The target was a bacterial DUF6883 domain-containing protein.

Target sequence: MRLPNAERALVDLDKLRDYCLNPAHPRGRHKAQVFASALGITAREAAWLRTAFLHAARAGDATPGAADAHGRRYHLDTSIIRPKGSALVRTTWIVRTGEDFPRLSSCYVL

Starting minibinder sequence: SQEERAELARLDRKYRAILTVLFQEKDQLDEEMANGTSPLSKAQQAEKERILDAMFDETVAKLIAVLNQ

Folding the sequences together gives this model.
Amino acid sequence: MRLPNAERALVDLDKLRDYCLNPAHPRGRHKAQVFASALGITAREAAWLRTAFLHAARAGDATPGAADAHGRRYHLDTSIIRPKGSALVRTTWIVRTGEDFPRLSSCYVL
Amino acid sequence: SQEERAELARLDRKYRAILTVLFQEKDQLDEEMANGTSPLSKAQQAEKERILDAMFDETVAKLIAVLNQ
């Protein structure tokens, strides 16, 4: 299915740079290690990756996940191609209760 | 050799599959802790997080070794 209101998708650059692509983050460091090792993507590429995820949100095929009092969840996998290598990257999204647009919640290399 | 490259490709797929499960479980745990919705005690959460981190450390190291071949 299409991600709801995908044209209004929000990708927080600070979350990418400081969590998913941060090898010092206590909970995100393993995601960052695999991004760097498999794709050559580090915090320096956060803006580029944000743009790639926004394009994927608009064009990609989303899979619904859990829904609860906090919102409705989806994941969407996109192919990322870099000089170092290529891989599918999972993006996870939430449409929060009371909002009508998806926010990137997490991402990692598959 | 061709056999060595096939084995590296097999290990790459294996370790990535394991990491996908671990990332899903870690994201679930992090969300439950942030929302206060975990069915686990604080001690149980810490133990699960320690086990996941150990599995991550081992699996990521193995994947990086494969990728550096």
């Amino acid at each position: 299915m299409r991600l709801p209101n995908a044209e209004r998708a929000l990708v927080d650059l600070d979350k990418l740079r400081d969590y998913c692509l941060n090898p010092a983050h206590p909970r995100g460091r393993h995601k960052a290690q695999v991004f760097a090792s498999a794709l050559g993507i580090t915090a320096r590429e956060a803006a580029w990756l944000r743009t790639a995820f926004l394009h994927a949100a608009r064009a990609g095929d989303a899979t619904p996940g859990a829904a609860d009092a906090h919102g409705r969840r989806y994941h969407l996998d996109t192919s990322i191609i870099r000089p170092k290598g290529s891989a599918l990257v999972r993006t996870t999204w939430i449409v929060r209760t009371g909002e009508d647009f998806p926010r990137l919640s997490s991402c990692y290399v598959l | 050799s061709q056999e060595e490259r096939a084995e590296l490709a097999r290990l790459d797929r294996k370790y990535r599959a394991i990491l996908t499960v671990l990332f899903q479980e870690k994201d679930q745990l992090d969300e439950e802790m942030a929302n206060g919705t975990s069915p686990l005690s604080k001690a149980q959460q810490a133990e699960k997080e320690r086990i996941l981190d150990a599995m991550f450390d081992e699996t990521v190291a193995k994947l990086i070794a494969v990728l550096n071949q």

Nothing was measured in the laboratory; all structures and outcomes are computed predictions.

Scoring of D27Y placed its predicted binding far below that of the starting design, which served as the initial baseline. Asp27, on the binder's first helix, had formed a salt bridge with target Lys31 and a hydrogen bond with target Ser106. The mutant could not be placed reliably on the target, so its contacts were unknown. Replacing a compact carboxylate with a large neutral ring probably removed the charge pairing and may also have crowded the site.

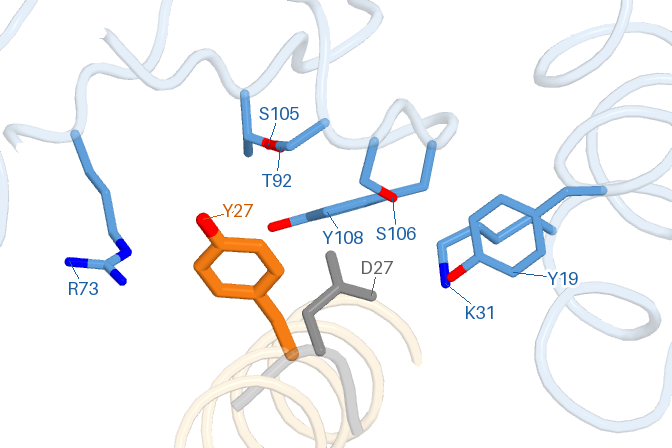
D27Y with target Tyr19, Lys31, Ser106, Tyr108 and neighbors, showing the old side chain in gray, the new one in orange and target residues in blue. Dashes in these pictures mark polar contacts in a single prediction; the description keeps to bonds found in a majority of the models.

Model output for E31N indicated impaired binding to the target. Glu31, on the binder's first helix, had made a salt bridge with target Arg73 while lying near the like-charged target Asp68. Asparagine still rested against Arg73 but offered no opposite charge, and binder Asp30 lost its contact with target Arg27. These losses apparently outweighed any relief from repulsion.

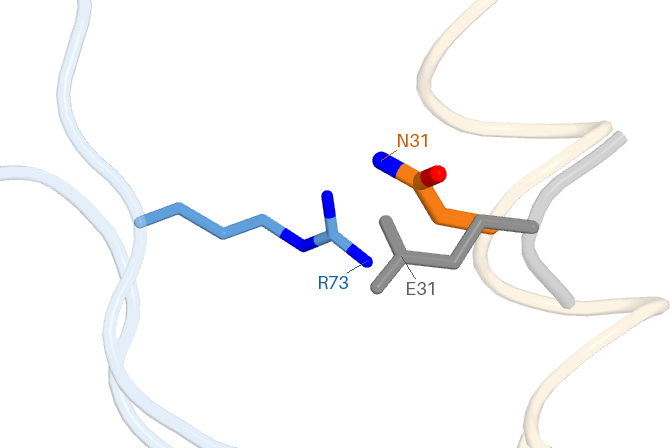
E31N beside target Arg73.

By the model's reckoning, the D27Q mutant was a far weaker binder than the baseline. Glutamine formed a hydrogen bond with target Thr92 in place of the aspartate's interactions with target Lys31 and Ser106. A polar side chain was therefore not sufficient here, which suggested that the site depended on the negative charge, the shorter reach of aspartate, or both.

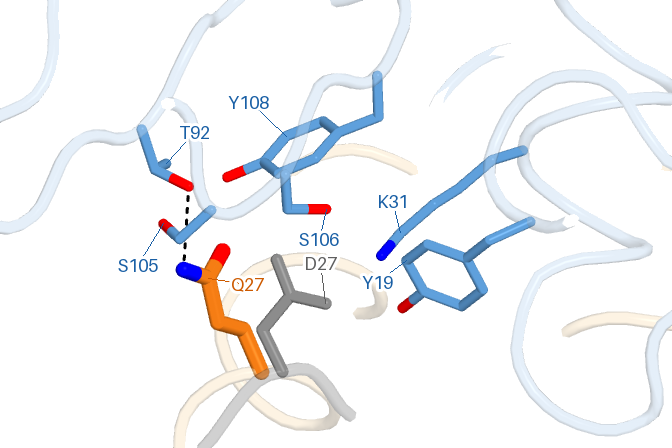
D27Q among target residues including Lys31, Thr92 and Ser106.

With F23L, the modelled complex seemed much more loosely bound. Phe23, on the binder's first helix, had nestled against target His30, Lys31 and Tyr108, whereas the mutant gave no dependable binding arrangement. Leucine is also hydrophobic, but it lacks the broad, flat face that probably suited a surface built from aromatic rings and a lysine side chain.

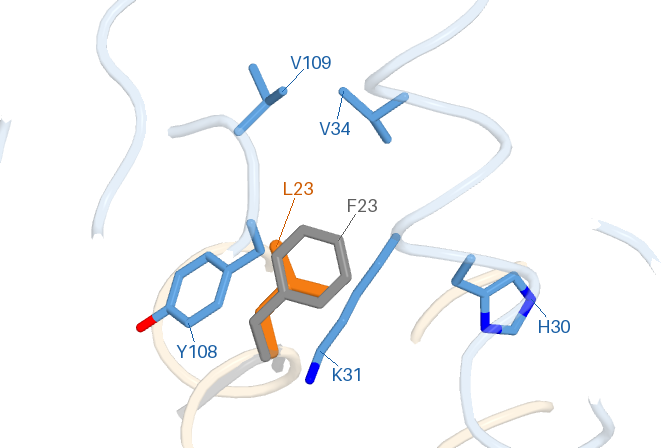
F23L with target His30, Lys31, Val34, Tyr108 and Val109.

Scoring of R16E put its expected affinity far below the baseline's. Arg16, on the binder's first helix, had lain against target Leu110 and donated a hydrogen bond to its backbone. Glutamate kept the contact but lost the bond. A carboxylate cannot donate to a backbone oxygen, and the reversed charge may have been an added liability at the end of the target chain.

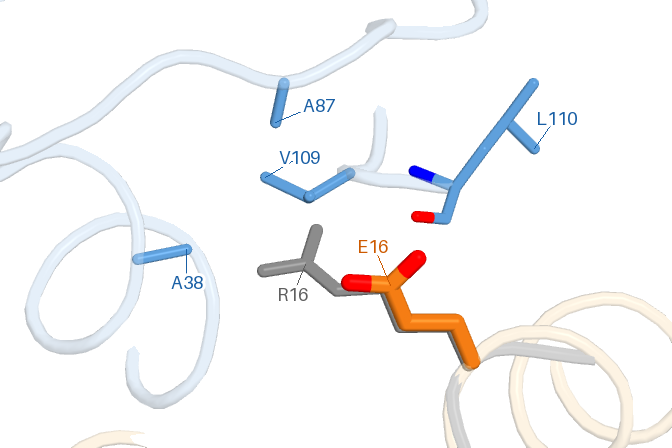
R16E with target Ala38, Ala87, Val109 and Leu110.

Model output for L19V pointed to reduced binding. Both leucine and valine at this first-helix position only grazed target Val34. Elsewhere, binder Val60 gained contact with Val34, and binder Asp30 lost contact with target Arg27. These shifts did not clearly explain the decline, although valine's lower preference for helices may have contributed.

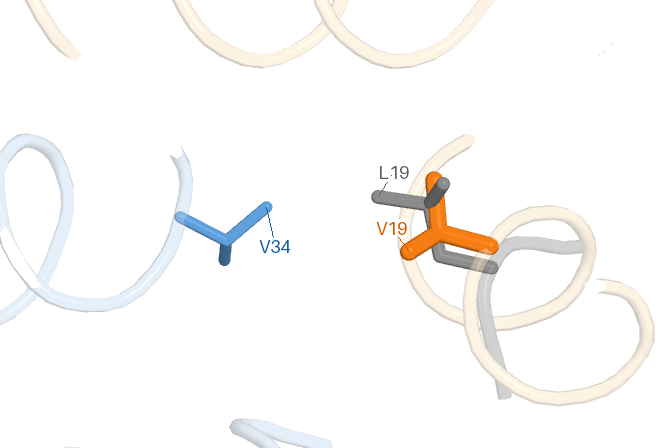
L19V beside target Val34.

The model rated the E31W mutant about as good a binder as the baseline. Tryptophan gave up the salt bridge with target Arg73, but it spread across target Asp68, His70, Arg73 and Ile94 and formed a hydrogen bond with Asp68. Binder Gln28 also gained a hydrogen bond with Arg73. The wider contact plausibly compensated for the lost charge in a way that the small asparagine had not. The change was not carried forward.

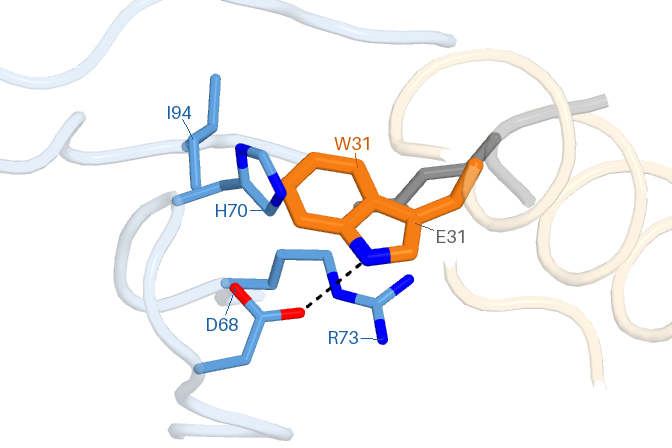
E31W with target Asp68, His70, Arg73 and Ile94.

With D57N, the predicted complex seemed about as tightly bound as before. Asp57, on the binder's second helix, had formed a salt bridge with target Arg29 and a hydrogen bond with target His30. Asparagine, similar in shape but neutral, retained only the hydrogen bond. This salt bridge thus appeared to contribute little, and the baseline stayed as it was.

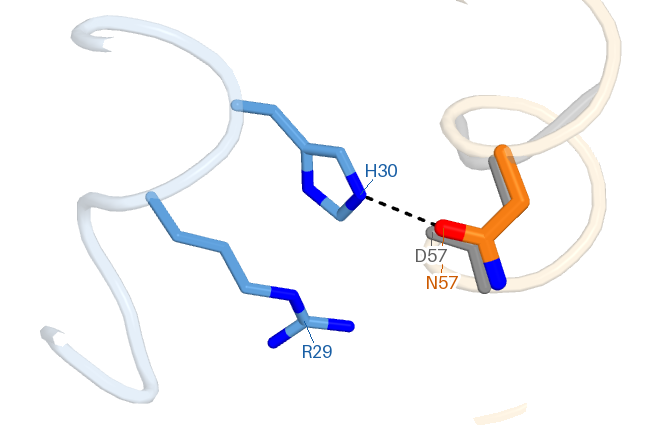
D57N beside target Arg29 and His30.

Scoring of D27G left it far below the baseline in computed binding. Glycine made no persistent contact with the target, so the links to target Lys31 and Ser106 disappeared, as did the contact between binder Asp30 and target Arg27. Glycine may also have loosened the helix. However, aromatic, amide and minimal replacements had all caused large declines, making loss of the aspartate's interactions the simplest common explanation.

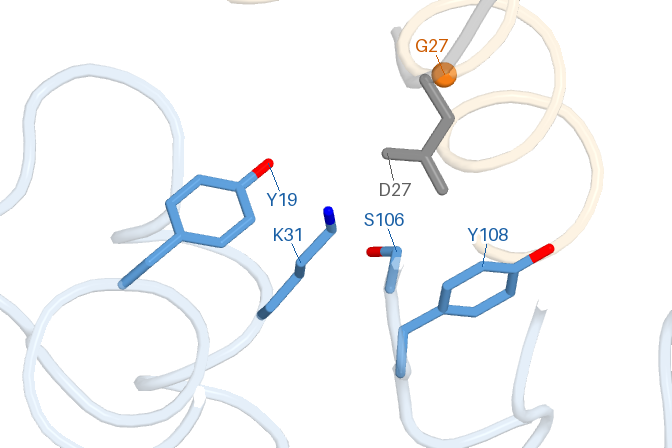
D27G with target Tyr19, Lys31, Ser106 and Tyr108.

Model output for L67I indicated improved binding, and this mutant became the baseline. Near the end of the binder's second helix, isoleucine lay against target Ser37 and Ala38, just as leucine had, while binder Asp30 lost its contact with target Arg27. Isoleucine branches closer to the backbone and may have fitted these small residues more snugly, but the contacts alone did not account for the gain.

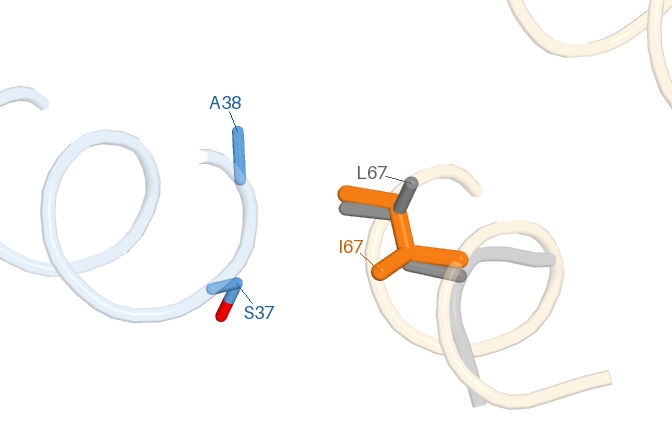
L67I beside target Ser37 and Ala38.

By the model's estimate, adding A61P gave a stronger binder, making L67I+A61P the baseline. Neither alanine nor proline at this second-helix position had lasting contact with the target, although binder Asp30 regained its contact with target Arg27. Proline usually bends or disrupts a helix, so an altered helix shape was conceivable. No direct interaction explained the result, and it did not support a general use of proline in helices.

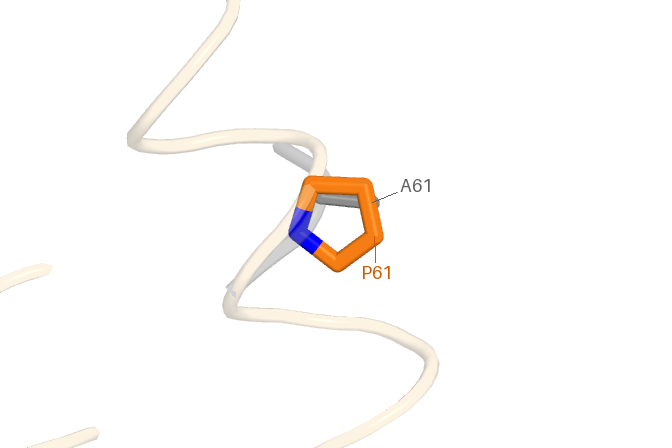
A61P on the binder, with no target residue near enough to be drawn.

With N35F, the modelled complex seemed about as firmly bound as the baseline. Asn35, on the binder's first helix, had touched target His70. Phenylalanine kept that contact and extended to target Ile94, while binder Asp30 again parted from target Arg27. The added hydrophobic contact brought no evident net benefit, and the change was not kept.

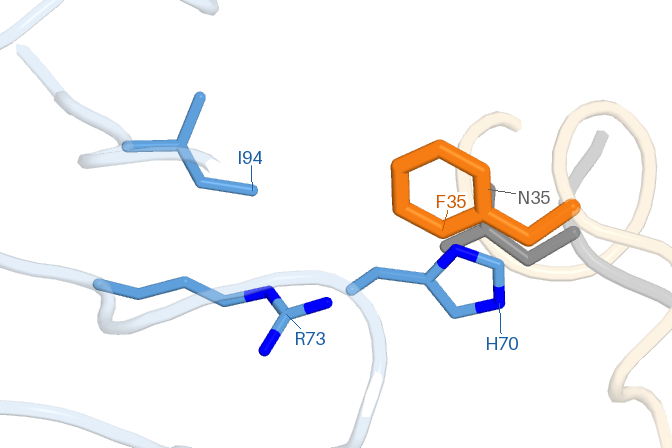
N35F with target His70, Arg73 and Ile94.

Scoring of D53L placed its predicted binding roughly level with the baseline. Asp53, on the binder's second helix, had only brushed target Arg29 and His30, and leucine made similarly faint contact with target Pro26 and His30. Binder Asp30 exchanged its packing against target Arg27 for a hydrogen bond with target Tyr19. Position 53 was probably too peripheral for this switch in chemistry to matter, and aspartate was retained.

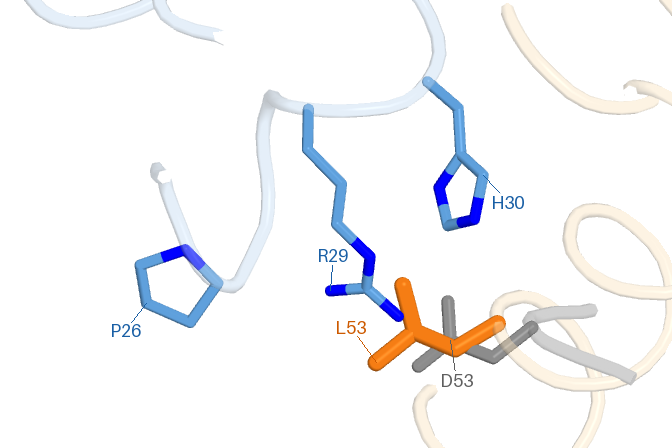
D53L with target Pro26, Arg29 and His30.

Model output for L19K showed weaker predicted binding. Where binder Leu19 had skimmed target Val34, lysine formed a hydrogen bond with the backbone of target Val109. The new bond may not have repaid the cost of drawing a charged group away from water. Since valine had also fared worse, leucine possibly served the binder's own packing, a role that its target contacts would not reveal.

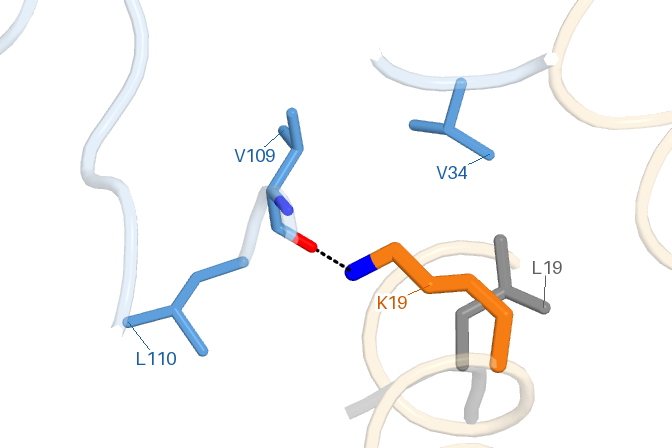
L19K with target Val34, Val109 and Leu110.

The model judged the L63H mutant a weaker binder than the baseline. Leu63, on the binder's second helix, had sat against target Val34, whereas histidine scarcely reached it. A valine side chain offers no hydrogen-bonding partner to a polar ring, so the decline was consistent with the loss of a useful hydrophobic contact.

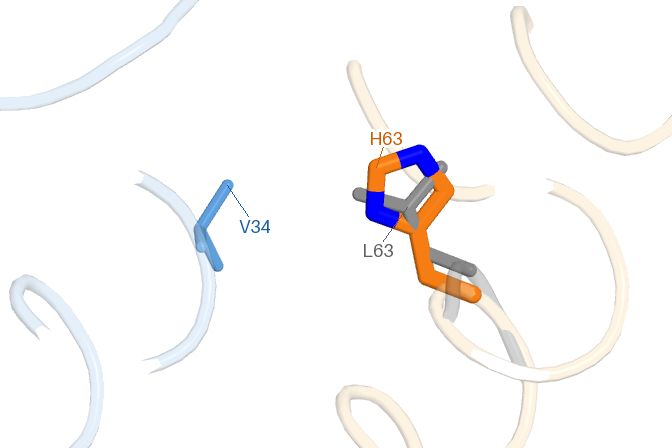
L63H beside target Val34.

With F56V, the computed tightness of the complex was essentially unchanged. Both phenylalanine and valine at this second-helix position leaned on target His30, although binder Asp30 lost its packing against target Arg27 in the mutant. Unlike binder Phe23, which also met His30, Phe56 did not appear to need its aromatic ring. The baseline kept phenylalanine.

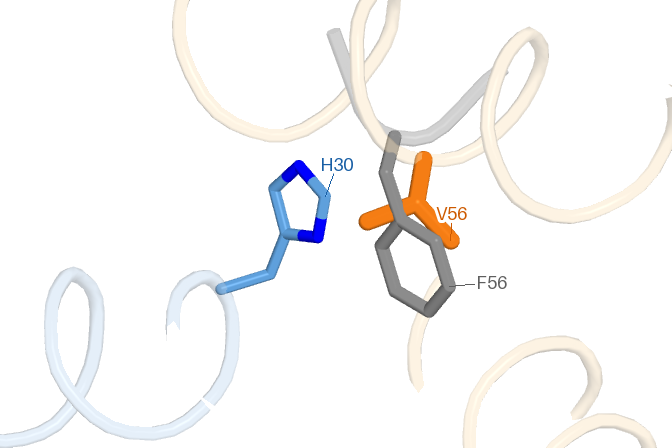
F56V beside target His30.

Scoring of D30L placed it above the baseline in predicted binding, and the change was kept. In the baseline, Asp30 on the binder's first helix had both rested against target Arg27 and formed a salt bridge with it. Leucine preserved the contact without the charge pairing. The aspartate's packing had come and gone across earlier mutants, suggesting a loose interaction. Leucine may have better matched the aliphatic portion of the arginine, and it also favors helices more than aspartate does.

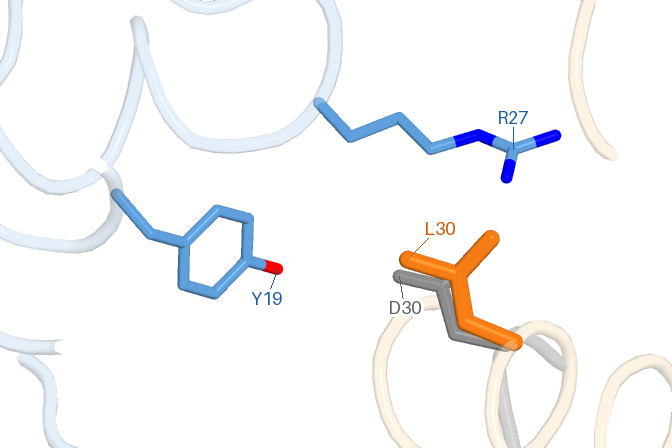
D30L with target Tyr19 and Arg27.

The best design in the series was D30L+A61P+L67I, which was predicted to bind far better than the starting design and had a confidently modelled interface.

Final minibinder sequence: SQEERAELARLDRKYRAILTVLFQEKDQLLEEMANGTSPLSKAQQAEKERILDAMFDETVPKLIAVINQ

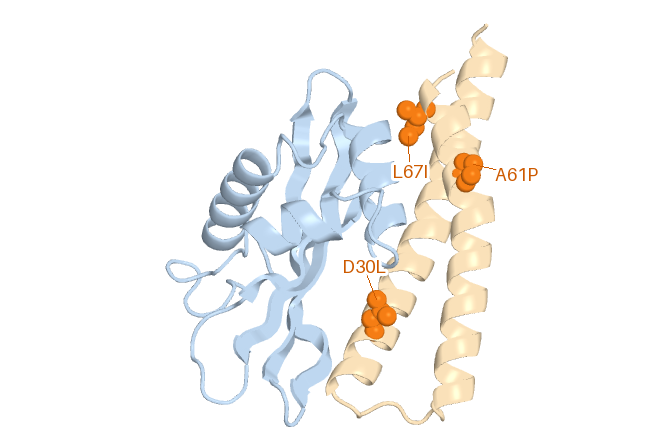
The whole final complex, with the target in pale blue, the binder in pale orange and the side chains that differ from the start as orange spheres.

In this complex, binder Arg16, Phe23 and Asp27 retained their starting interactions. Target Arg27 lay against binder Lys26 and Leu30 and formed a salt bridge with binder Glu49, so it still had an acidic partner. On the binder's second helix, Val60 covered target His30, Gln33 and Val34, and binder Ile64 joined Ile67 against target Ser37. Binder Leu63 was no longer among the clear contacts.

Overall, the predictions favored a binder anchored through its first helix: an arginine at position 16 to bond with the backbone of target Leu110, an aromatic ring at 23 against target His30, Lys31 and Tyr108, and a short acidic side chain at 27 for target Lys31 and Ser106. Every replacement tried at these positions carried a large predicted penalty. Around them, the predictions favored leucine at 19, leucine at 30 against target Arg27, leucine over histidine at 63 near target Val34, and isoleucine at 67 against target Ser37 and Ala38. Proline at 61 was also favored, for unclear reasons. Binder position 31 accepted either a glutamate paired with target Arg73 or a broadly packed tryptophan, while positions 35, 53, 56 and 57 tolerated the one substitution tried at each. Besides altering the anchors, the changes to avoid were a small neutral amide at 31, valine or lysine at 19, and a polar ring at 63.